Mutating a minibinder against a Flavobacteriia HPt domain-containing protein

Target, an HPt domain-containing protein from Flavobacteriia: MEQPNLSLIKEIAGNDEDFQNSIFSILKKEFPIERDLYMENFGAQDLEKAADDVHKLKHKISLLGLPKGFEIATKYEKELRASNTELHDNFVEILNKIHVYLNN

Starting minibinder: STLKEQIDEAIDINRALIPLVAKKITAPPFQRFPKRLPRILKKERKRNDENEDDTEEQLKKRLQATKNYAIALEILKDS

Predicted structure:
């Protein structure tokens, strides 16, 4: 269902196109770095650091118009801090949607 | 806590983030957002103080809109 989109960024930016473009540029720069860091920390079983990565990524997930993805990321962050990795595949699926969108 | 209390809390979070973002941001496009936001938040605070007619659904939308500003500020703060 939900797909990444710019409606929230446009709502926040209003008529300020320079701000909108600047936010999108930040997302394009930072998202892949943060995604790679999450995968590294998760693969090393450093679940506390992986949860910190999820915390940063969930704000970007929300800003890209994915409220259901944000709910999953919020729950997942909490579960990771309790050493529960059950939502990993669901979280990676959300990250993949964003990856495709940002490289489209 | 009530939705109106949560709106006030979300306003306060934004107000705490604004100076942190403003200190860090030197590029003009990013500087304009923290400069616009105080007026938006002041208007929302006044609305929250004075309006008793909004439904629960309307209050939830107002709360989410205010939280969305804070999300953008967090991203800018960390960039």
């Amino acid at each position: 269902m939900e797909q990444p989109n710019l409606s929230l960024i446009k709502e926040i930016a209003g008529n300020d196109e320079d701000f909108q473009n600047s936010i999108f540029s930040i997302l394009k720069k930072e998202f892949p770095i943060e995604r790679d860091l999450y995968m590294e920390n998760f693969g090393a079983q450093d679940l506390e650091k992986a949860a910190d990565d999820v915390h940063k990524l969930k704000h970007k997930i929300s800003l890209l118009g994915l409220p259901k993805g944000f709910e999953i990321a919020t729950k997942y962050e909490k579960e990771l801090r309790a050493s529960n990795t059950e939502l990993h595949d669901n979280f990676v699926e959300i990250l993949n949607k964003i990856h495709v969108y940002l490289n489209n | 806590s009530t939705l109106k209390e949560q709106i006030d809390e979300a306003i306060d979070i934004n107000r705490a983030l604004i100076p942190l973002v403003a200190k860090k941001i030197t590029a003009p496009p990013f500087q304009r957002f923290p400069k616009r936001l105080p007026r938006i938040l002041k208007k929302e605070r006044k609305r929250n103080d004075e309006n008793e007619d909004d439904t629960e659904e309307q209050l939830k939308k107002r709360l989410q809109a205010t939280k969305n500003y804070a999300i953008a500020l967090e991203i800018l703060k960390d960039s």

Every structure and outcome here is a computed prediction, and none has been measured in an experiment.

1. Q: The template, meaning the best design so far, is at first the starting minibinder. Its D78, in helix 3, only grazes target E30. Is binding predicted to be weaker or stronger with D78K? A: Weaker. The mutant has no reliable placement on the target, so there are no new contacts to inspect. The mutation turns a negative charge positive on a helix that runs past target K56 and K60, and repulsion from those lysines is a plausible cause. The template keeps D78.

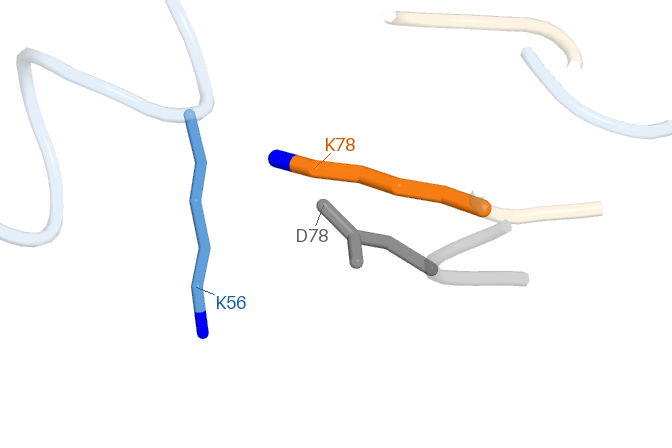
Binder mutation D78K, with the old side chain in gray, the new one in orange and target K56 in blue. Here and below, any dashes link polar atoms that lie close in one sampled model; the description keeps to bonds found in a majority of the models.

2. Q: Binder R36, in helix 2, hydrogen bonds to the backbone of target I12, while binder N68, in helix 3, rests against target L8. If R36M+N68I were adopted, would the pair be worth keeping? A: No, predicted binding declines, and no dependable bound arrangement emerges. Methionine cannot replace the hydrogen bond donated by the arginine side chain, and isoleucine puts a branched hydrocarbon where a polar amide was. Either could be costly, but this design cannot divide the blame. Neither mutation is kept.

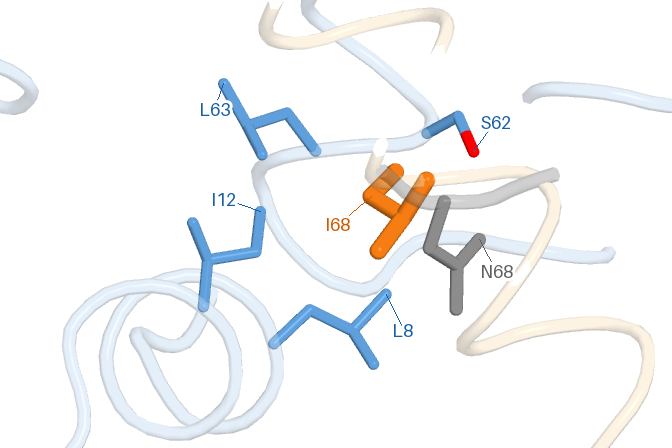
Binder mutation N68I, shown with target L8, I12, S62 and L63.

3. Q: Binder L76, in helix 3, lies against the hydrophobic target residues F19 and I23. Could L76P boost the binder's predicted affinity? A: No, it is predicted to reduce binding sharply. How the mutant would sit on the target is uncertain. Proline lacks the backbone amide hydrogen that a helix uses for its internal bonds, so it probably distorts the end of helix 3 while also removing leucine's reach toward the target. L76 stays.

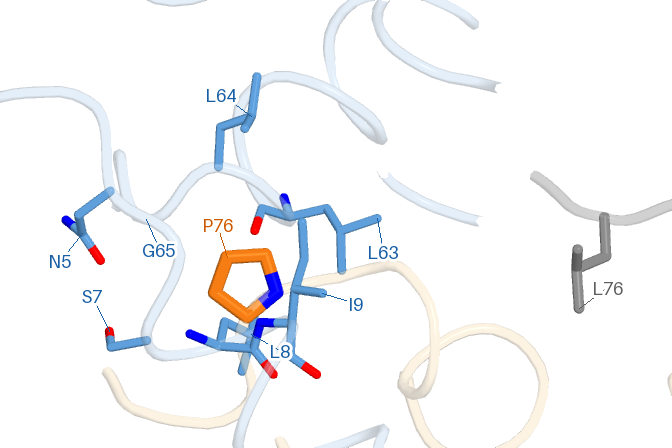
Binder mutation L76P, overlaid on the template's pose, with target residues including L8, I9, L63 and L64.

4. Q: Binder F33, in helix 2, sets its ring against target I12 and F19. How would you rate F33V: helps, hurts or neutral? A: It hurts predicted binding, and the complex has no well-defined geometry. Valine is hydrophobic too, but it is probably too short to fill the space against these target residues. Its branch point, right beside the backbone, also tends to suit helices poorly. The template keeps F33.

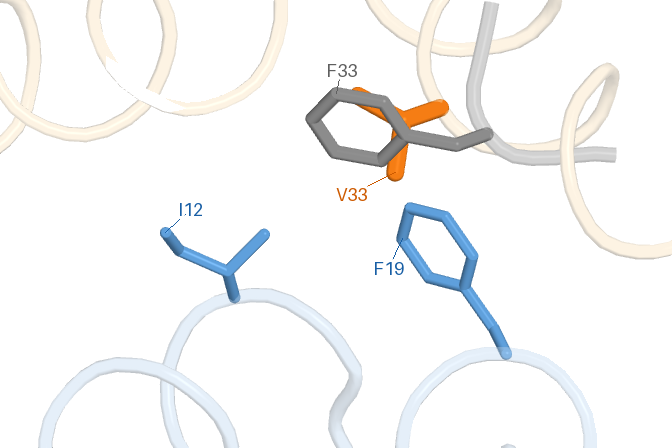
Binder mutation F33V, shown with target I12 and F19.

5. Q: Binder I75, in helix 3, contacts target H59, K60 and L63. Were the binder to carry I75V, how would it fare relative to the template? A: It is predicted to fare better. V75 still meets target H59 and L63, though no longer K60 in this structure. Elsewhere, binder F30 now reaches target I23, binder I71 meets target L63, and binder S79 hydrogen bonds to target E30. Trimming one carbon may let the neighboring side chains settle closer to the target. I75V joins the template.

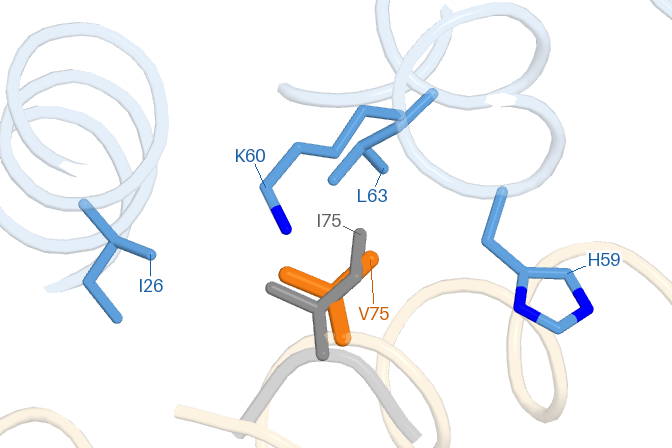
Binder mutation I75V, shown with target I26, H59, K60 and L63.

6. Q: In this template, binder N68 touches target L8 and I12. Is the binder with N68L expected to bind more weakly or more strongly? A: Much more weakly, and the prediction cannot place it with confidence. Leucine looks like a natural partner for those hydrophobic residues, but the charged target E11 is also nearby. The site may therefore need a polar group able to hydrogen bond, which asparagine offers and leucine lacks. N68 stays.

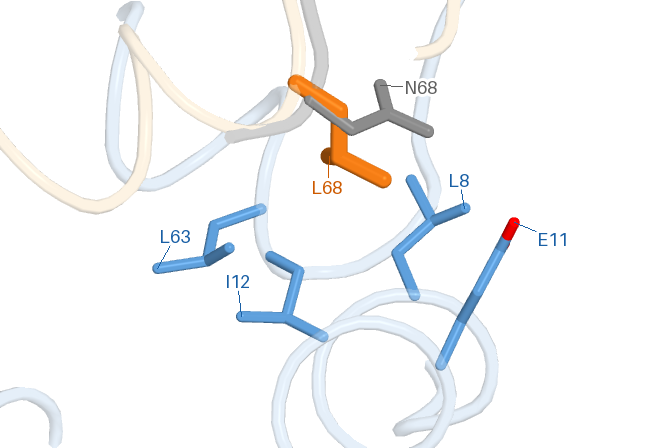
Binder mutation N68L, shown with target L8, E11, I12 and L63.

7. Q: Binder I71, in helix 3, sits against target S62 and L63. Would I71E be worth keeping for binding purposes? A: No, modelled binding falls steeply, leaving no trustworthy picture of the complex. Glutamate would replace a hydrophobic contact with a charge that is costly to pull out of water. Target L63 offers nothing to offset that cost, which probably explains the decline. The template keeps I71.

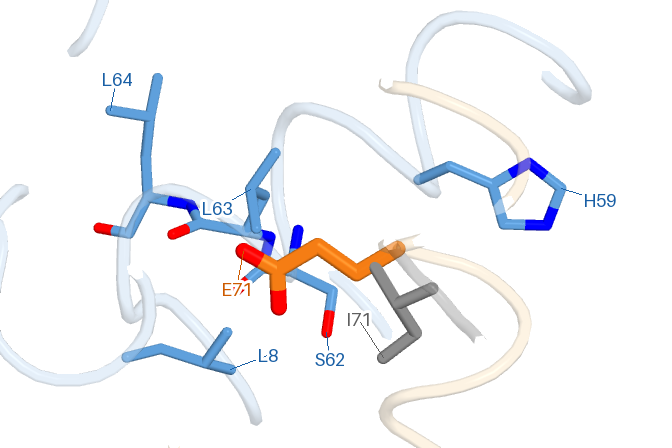
Binder mutation I71E, overlaid on the template's pose, with target L8, H59, S62, L63 and L64.

8. Q: Binder R36 still reaches from helix 2 to hydrogen bond with the backbone of target I12. Could R36V raise the predicted affinity? A: No, predicted binding drops. V36 makes no consistent contact with the target. Arginine carries hydrogen bond donors at the end of a long, flexible side chain, whereas valine has neither the donors nor the reach. Loss of that link is the likely reason, and R36 stays.

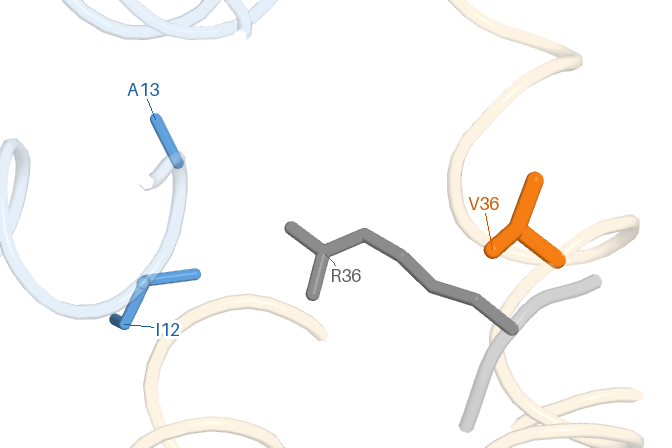
Binder mutation R36V, shown with target I12 and A13.

9. Q: Binder D78, near the end of helix 3, now just brushes target K56. Does D78S help, hurt or make no difference? A: It makes little difference to predicted binding. S78 has only a glancing contact with target K60. The acid thus seems dispensable at this edge of the interface, which suggests that the trouble in design 1 comes from adding lysine more than from removing aspartate. With no clear gain, the template keeps D78.

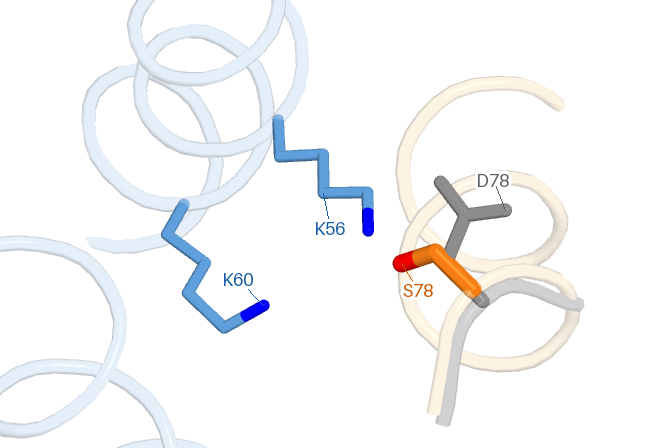
Binder mutation D78S, shown with target K56 and K60.

10. Q: Binder P29, early in helix 2, leans on target D18. How would a binder carrying P29L compare with the template? A: It is predicted to do worse. L29 still touches target D18, but the neighboring binder F30 loses its contact with target I23. Proline is often well suited to the first turn of a helix, and here its rigid ring may help position F30. P29 stays.

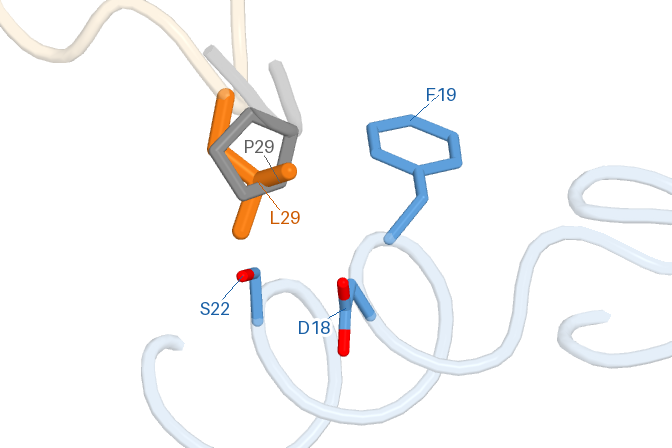
Binder mutation P29L, shown with target D18, F19 and S22.

11. Q: Binder N68 lies against target L8 and I12. Is modelled binding weaker or stronger with N68H? A: Neither. H68 retains those contacts and adds a hydrogen bond to target E11, without a clear overall benefit. Like asparagine, histidine is polar, usually uncharged and able to donate a hydrogen bond, which may be why it is tolerated where leucine is not. The template keeps N68.

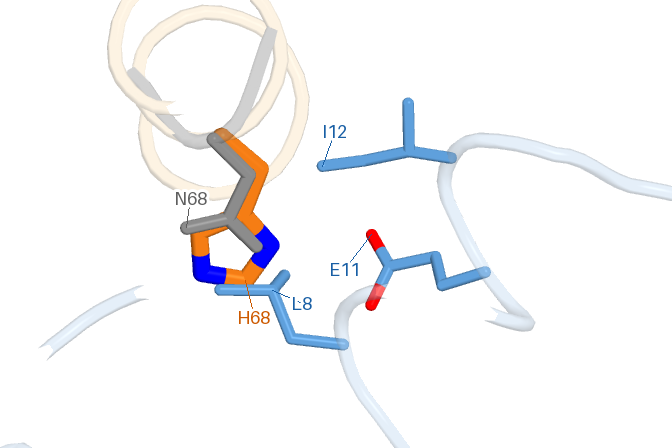
Binder mutation N68H, shown with target L8, E11 and I12.

12. Q: Binder F33 covers target I12 and F19. If F33L were adopted, would it be worth keeping? A: Not especially, as predicted binding barely changes. L33 meets the same target residues, while binder R32 gains packing against target D16 and binder N68 gains a hydrogen bond to target E11. Set beside design 4, this suggests that position 33 needs a hydrophobic side chain with enough reach, though not necessarily an aromatic one. F33 stays.

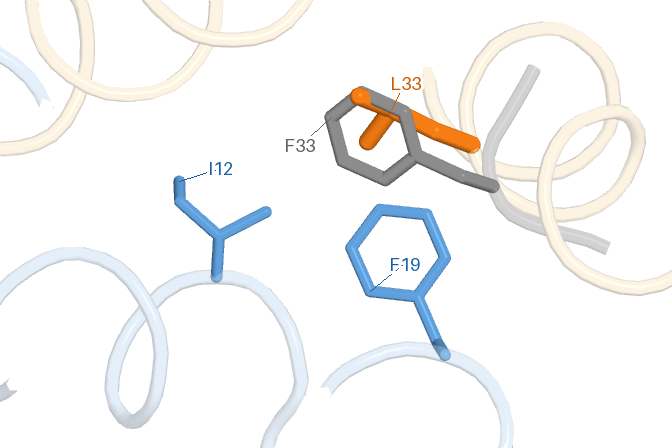
Binder mutation F33L, shown with target I12 and F19.

13. Q: Binder I25, in the loop before helix 2, has no regular contact with the target. Could I25Q boost the computed affinity? A: Yes, predicted binding improves greatly. Q25 makes no lasting target contact either, although binder P29 now touches target F19. The contacts alone do not explain so large a gain. One possibility is that a polar residue suits this loop better and helps it present the start of helix 2. I25Q joins I75V in the template.

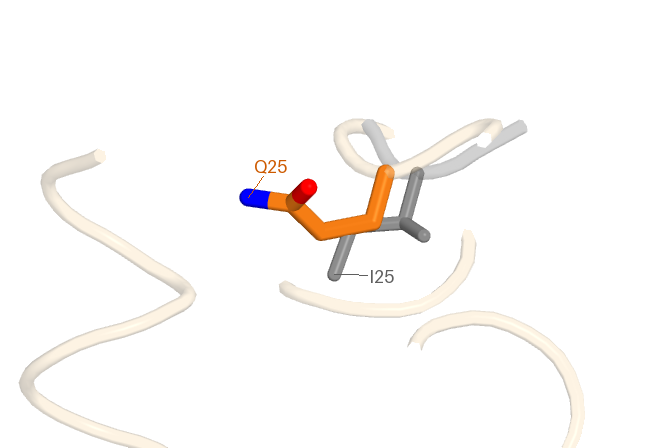
Binder mutation I25Q, with no target residue close enough to be drawn.

14. Q: In the updated template, binder N68 still meets target L8 and I12. Would you rate N68D as helpful, harmful or neutral? A: Very harmful to predicted binding. D68 keeps target L8 but loses I12, while binder L76 picks up contact with target F19. Aspartate has nearly the shape of asparagine, so its chemistry is the likely problem: it cannot donate a side-chain hydrogen bond, and it brings a negative charge near target E11. N68 stays.

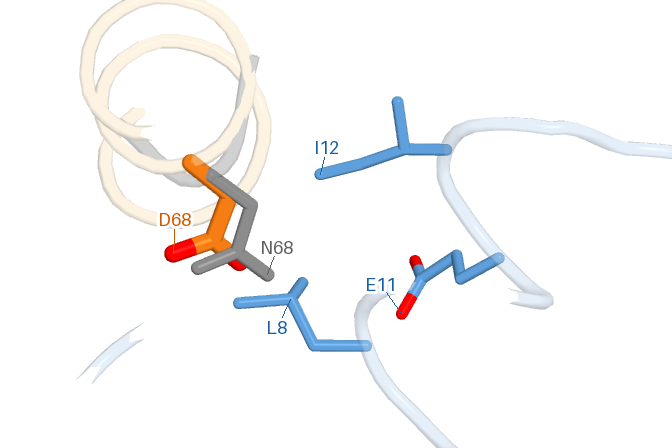
Binder mutation N68D, shown with target L8, E11 and I12.

15. Q: Binder P34 and D49 both lie in helix 2, and neither consistently touches the target. Were the binder to carry P34L+D49E, how would it fare? A: Better than the template, according to the prediction. Neither new side chain engages the target steadily, but other contacts shift. Binder R36 adds a hydrogen bond to the backbone of target A13, and binder Y69 meets target I12. Binder N68 gives up target I12 and hydrogen bonds to target E11. Replacing a proline inside the helix may make it more regular, and glutamate also favors helices more than aspartate does, so neither mutation can take sole credit. Both enter the template.

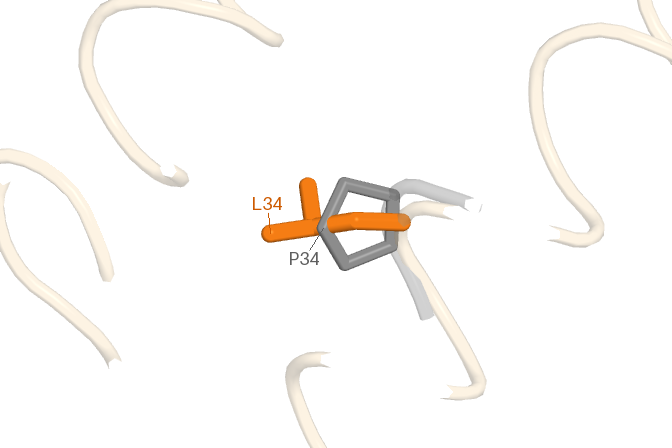
Binder mutation P34L, with no target residue near enough to appear.

16. Q: Binder V75 now nestles among target H59, K60 and L63. Is predicted binding weaker or stronger with V75Y? A: Much weaker. Y75 contacts target I23, I26, L27, K60 and L63, and hydrogen bonds to the backbone of target I23 and L27. Binder I71 gains target L8 and binder D78 hydrogen bonds to target H59, but position 75 no longer touches H59 and binder S79 loses target I26. The added contacts do not account for the decline. Since valine also outperforms isoleucine here, the bulky ring may push helix 3 out of its preferred seat. V75 stays.

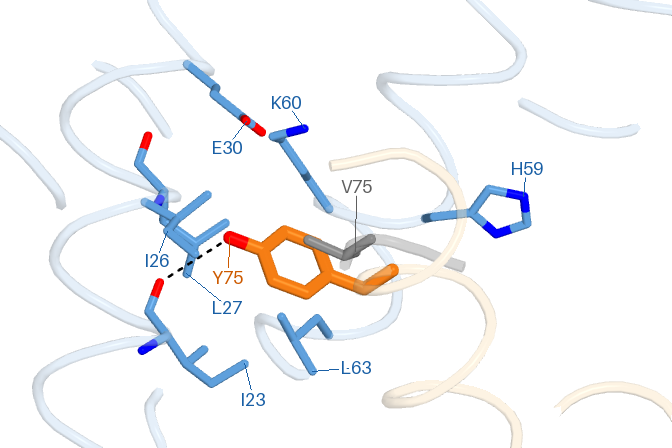
Binder mutation V75Y, shown with target I23, I26, L27, E30, H59, K60 and L63.

The best design overall comes from design 15 and carries I25Q+P34L+D49E+I75V. It is predicted to bind far better than the starting minibinder, and its interface is modelled with confidence.

Final sequence: STLKEQIDEAIDINRALIPLVAKKQTAPPFQRFLKRLPRILKKERKRNEENEDDTEEQLKKRLQATKNYAIALEVLKDS

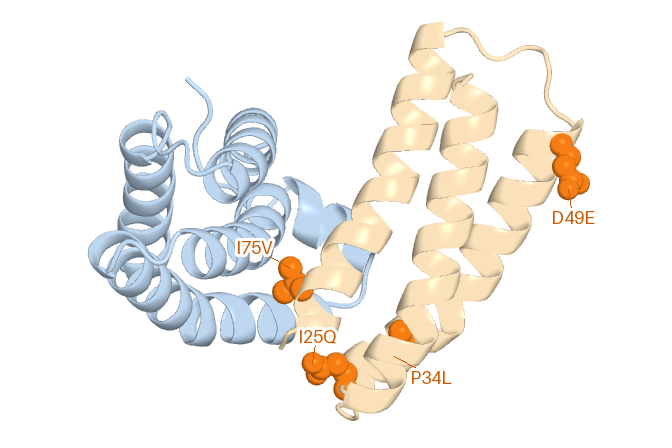
The whole final complex, with the target in pale blue, the binder in pale orange and the side chains that differ from the start as orange spheres.

The predictions favor a binder that lays two helices over the target's hydrophobic residues and borders them with polar contacts. On binder helix 2, F30 covers target F19, S22, I23 and I26, while position 33 needs the reach of phenylalanine or leucine to meet target I12 and F19. Proline is preferred to leucine at binder position 29, against target D18 and F19. Binder R32 forms salt bridges with target D16 and D18, and binder R36 supplies a long hydrogen bond donor for the backbone of target I12 and A13.

On binder helix 3, the predictions favor hydrophobic I71 against target S62 and L63, compact V75 against target H59, K60 and L63, and L76 against target I23. Binder position 68 does best with an uncharged polar side chain, asparagine or histidine, beside target L8 and E11. Binder Y69 and A72 cover target I12, binder E74 meets target H59, and the binder's terminal S79 meets target I26 and E30, though these positions, like F30 and R32, are untested by mutation.

Away from the contact surface, the predictions favor glutamine at binder position 25 and the pairing of L34 with E49. The binder changes they count against are proline at 76, a bulky ring at 75, a negative charge at 68 or 71, leucine at 29 or 68, lysine at 78, and a side chain as short as valine at 33 or 36.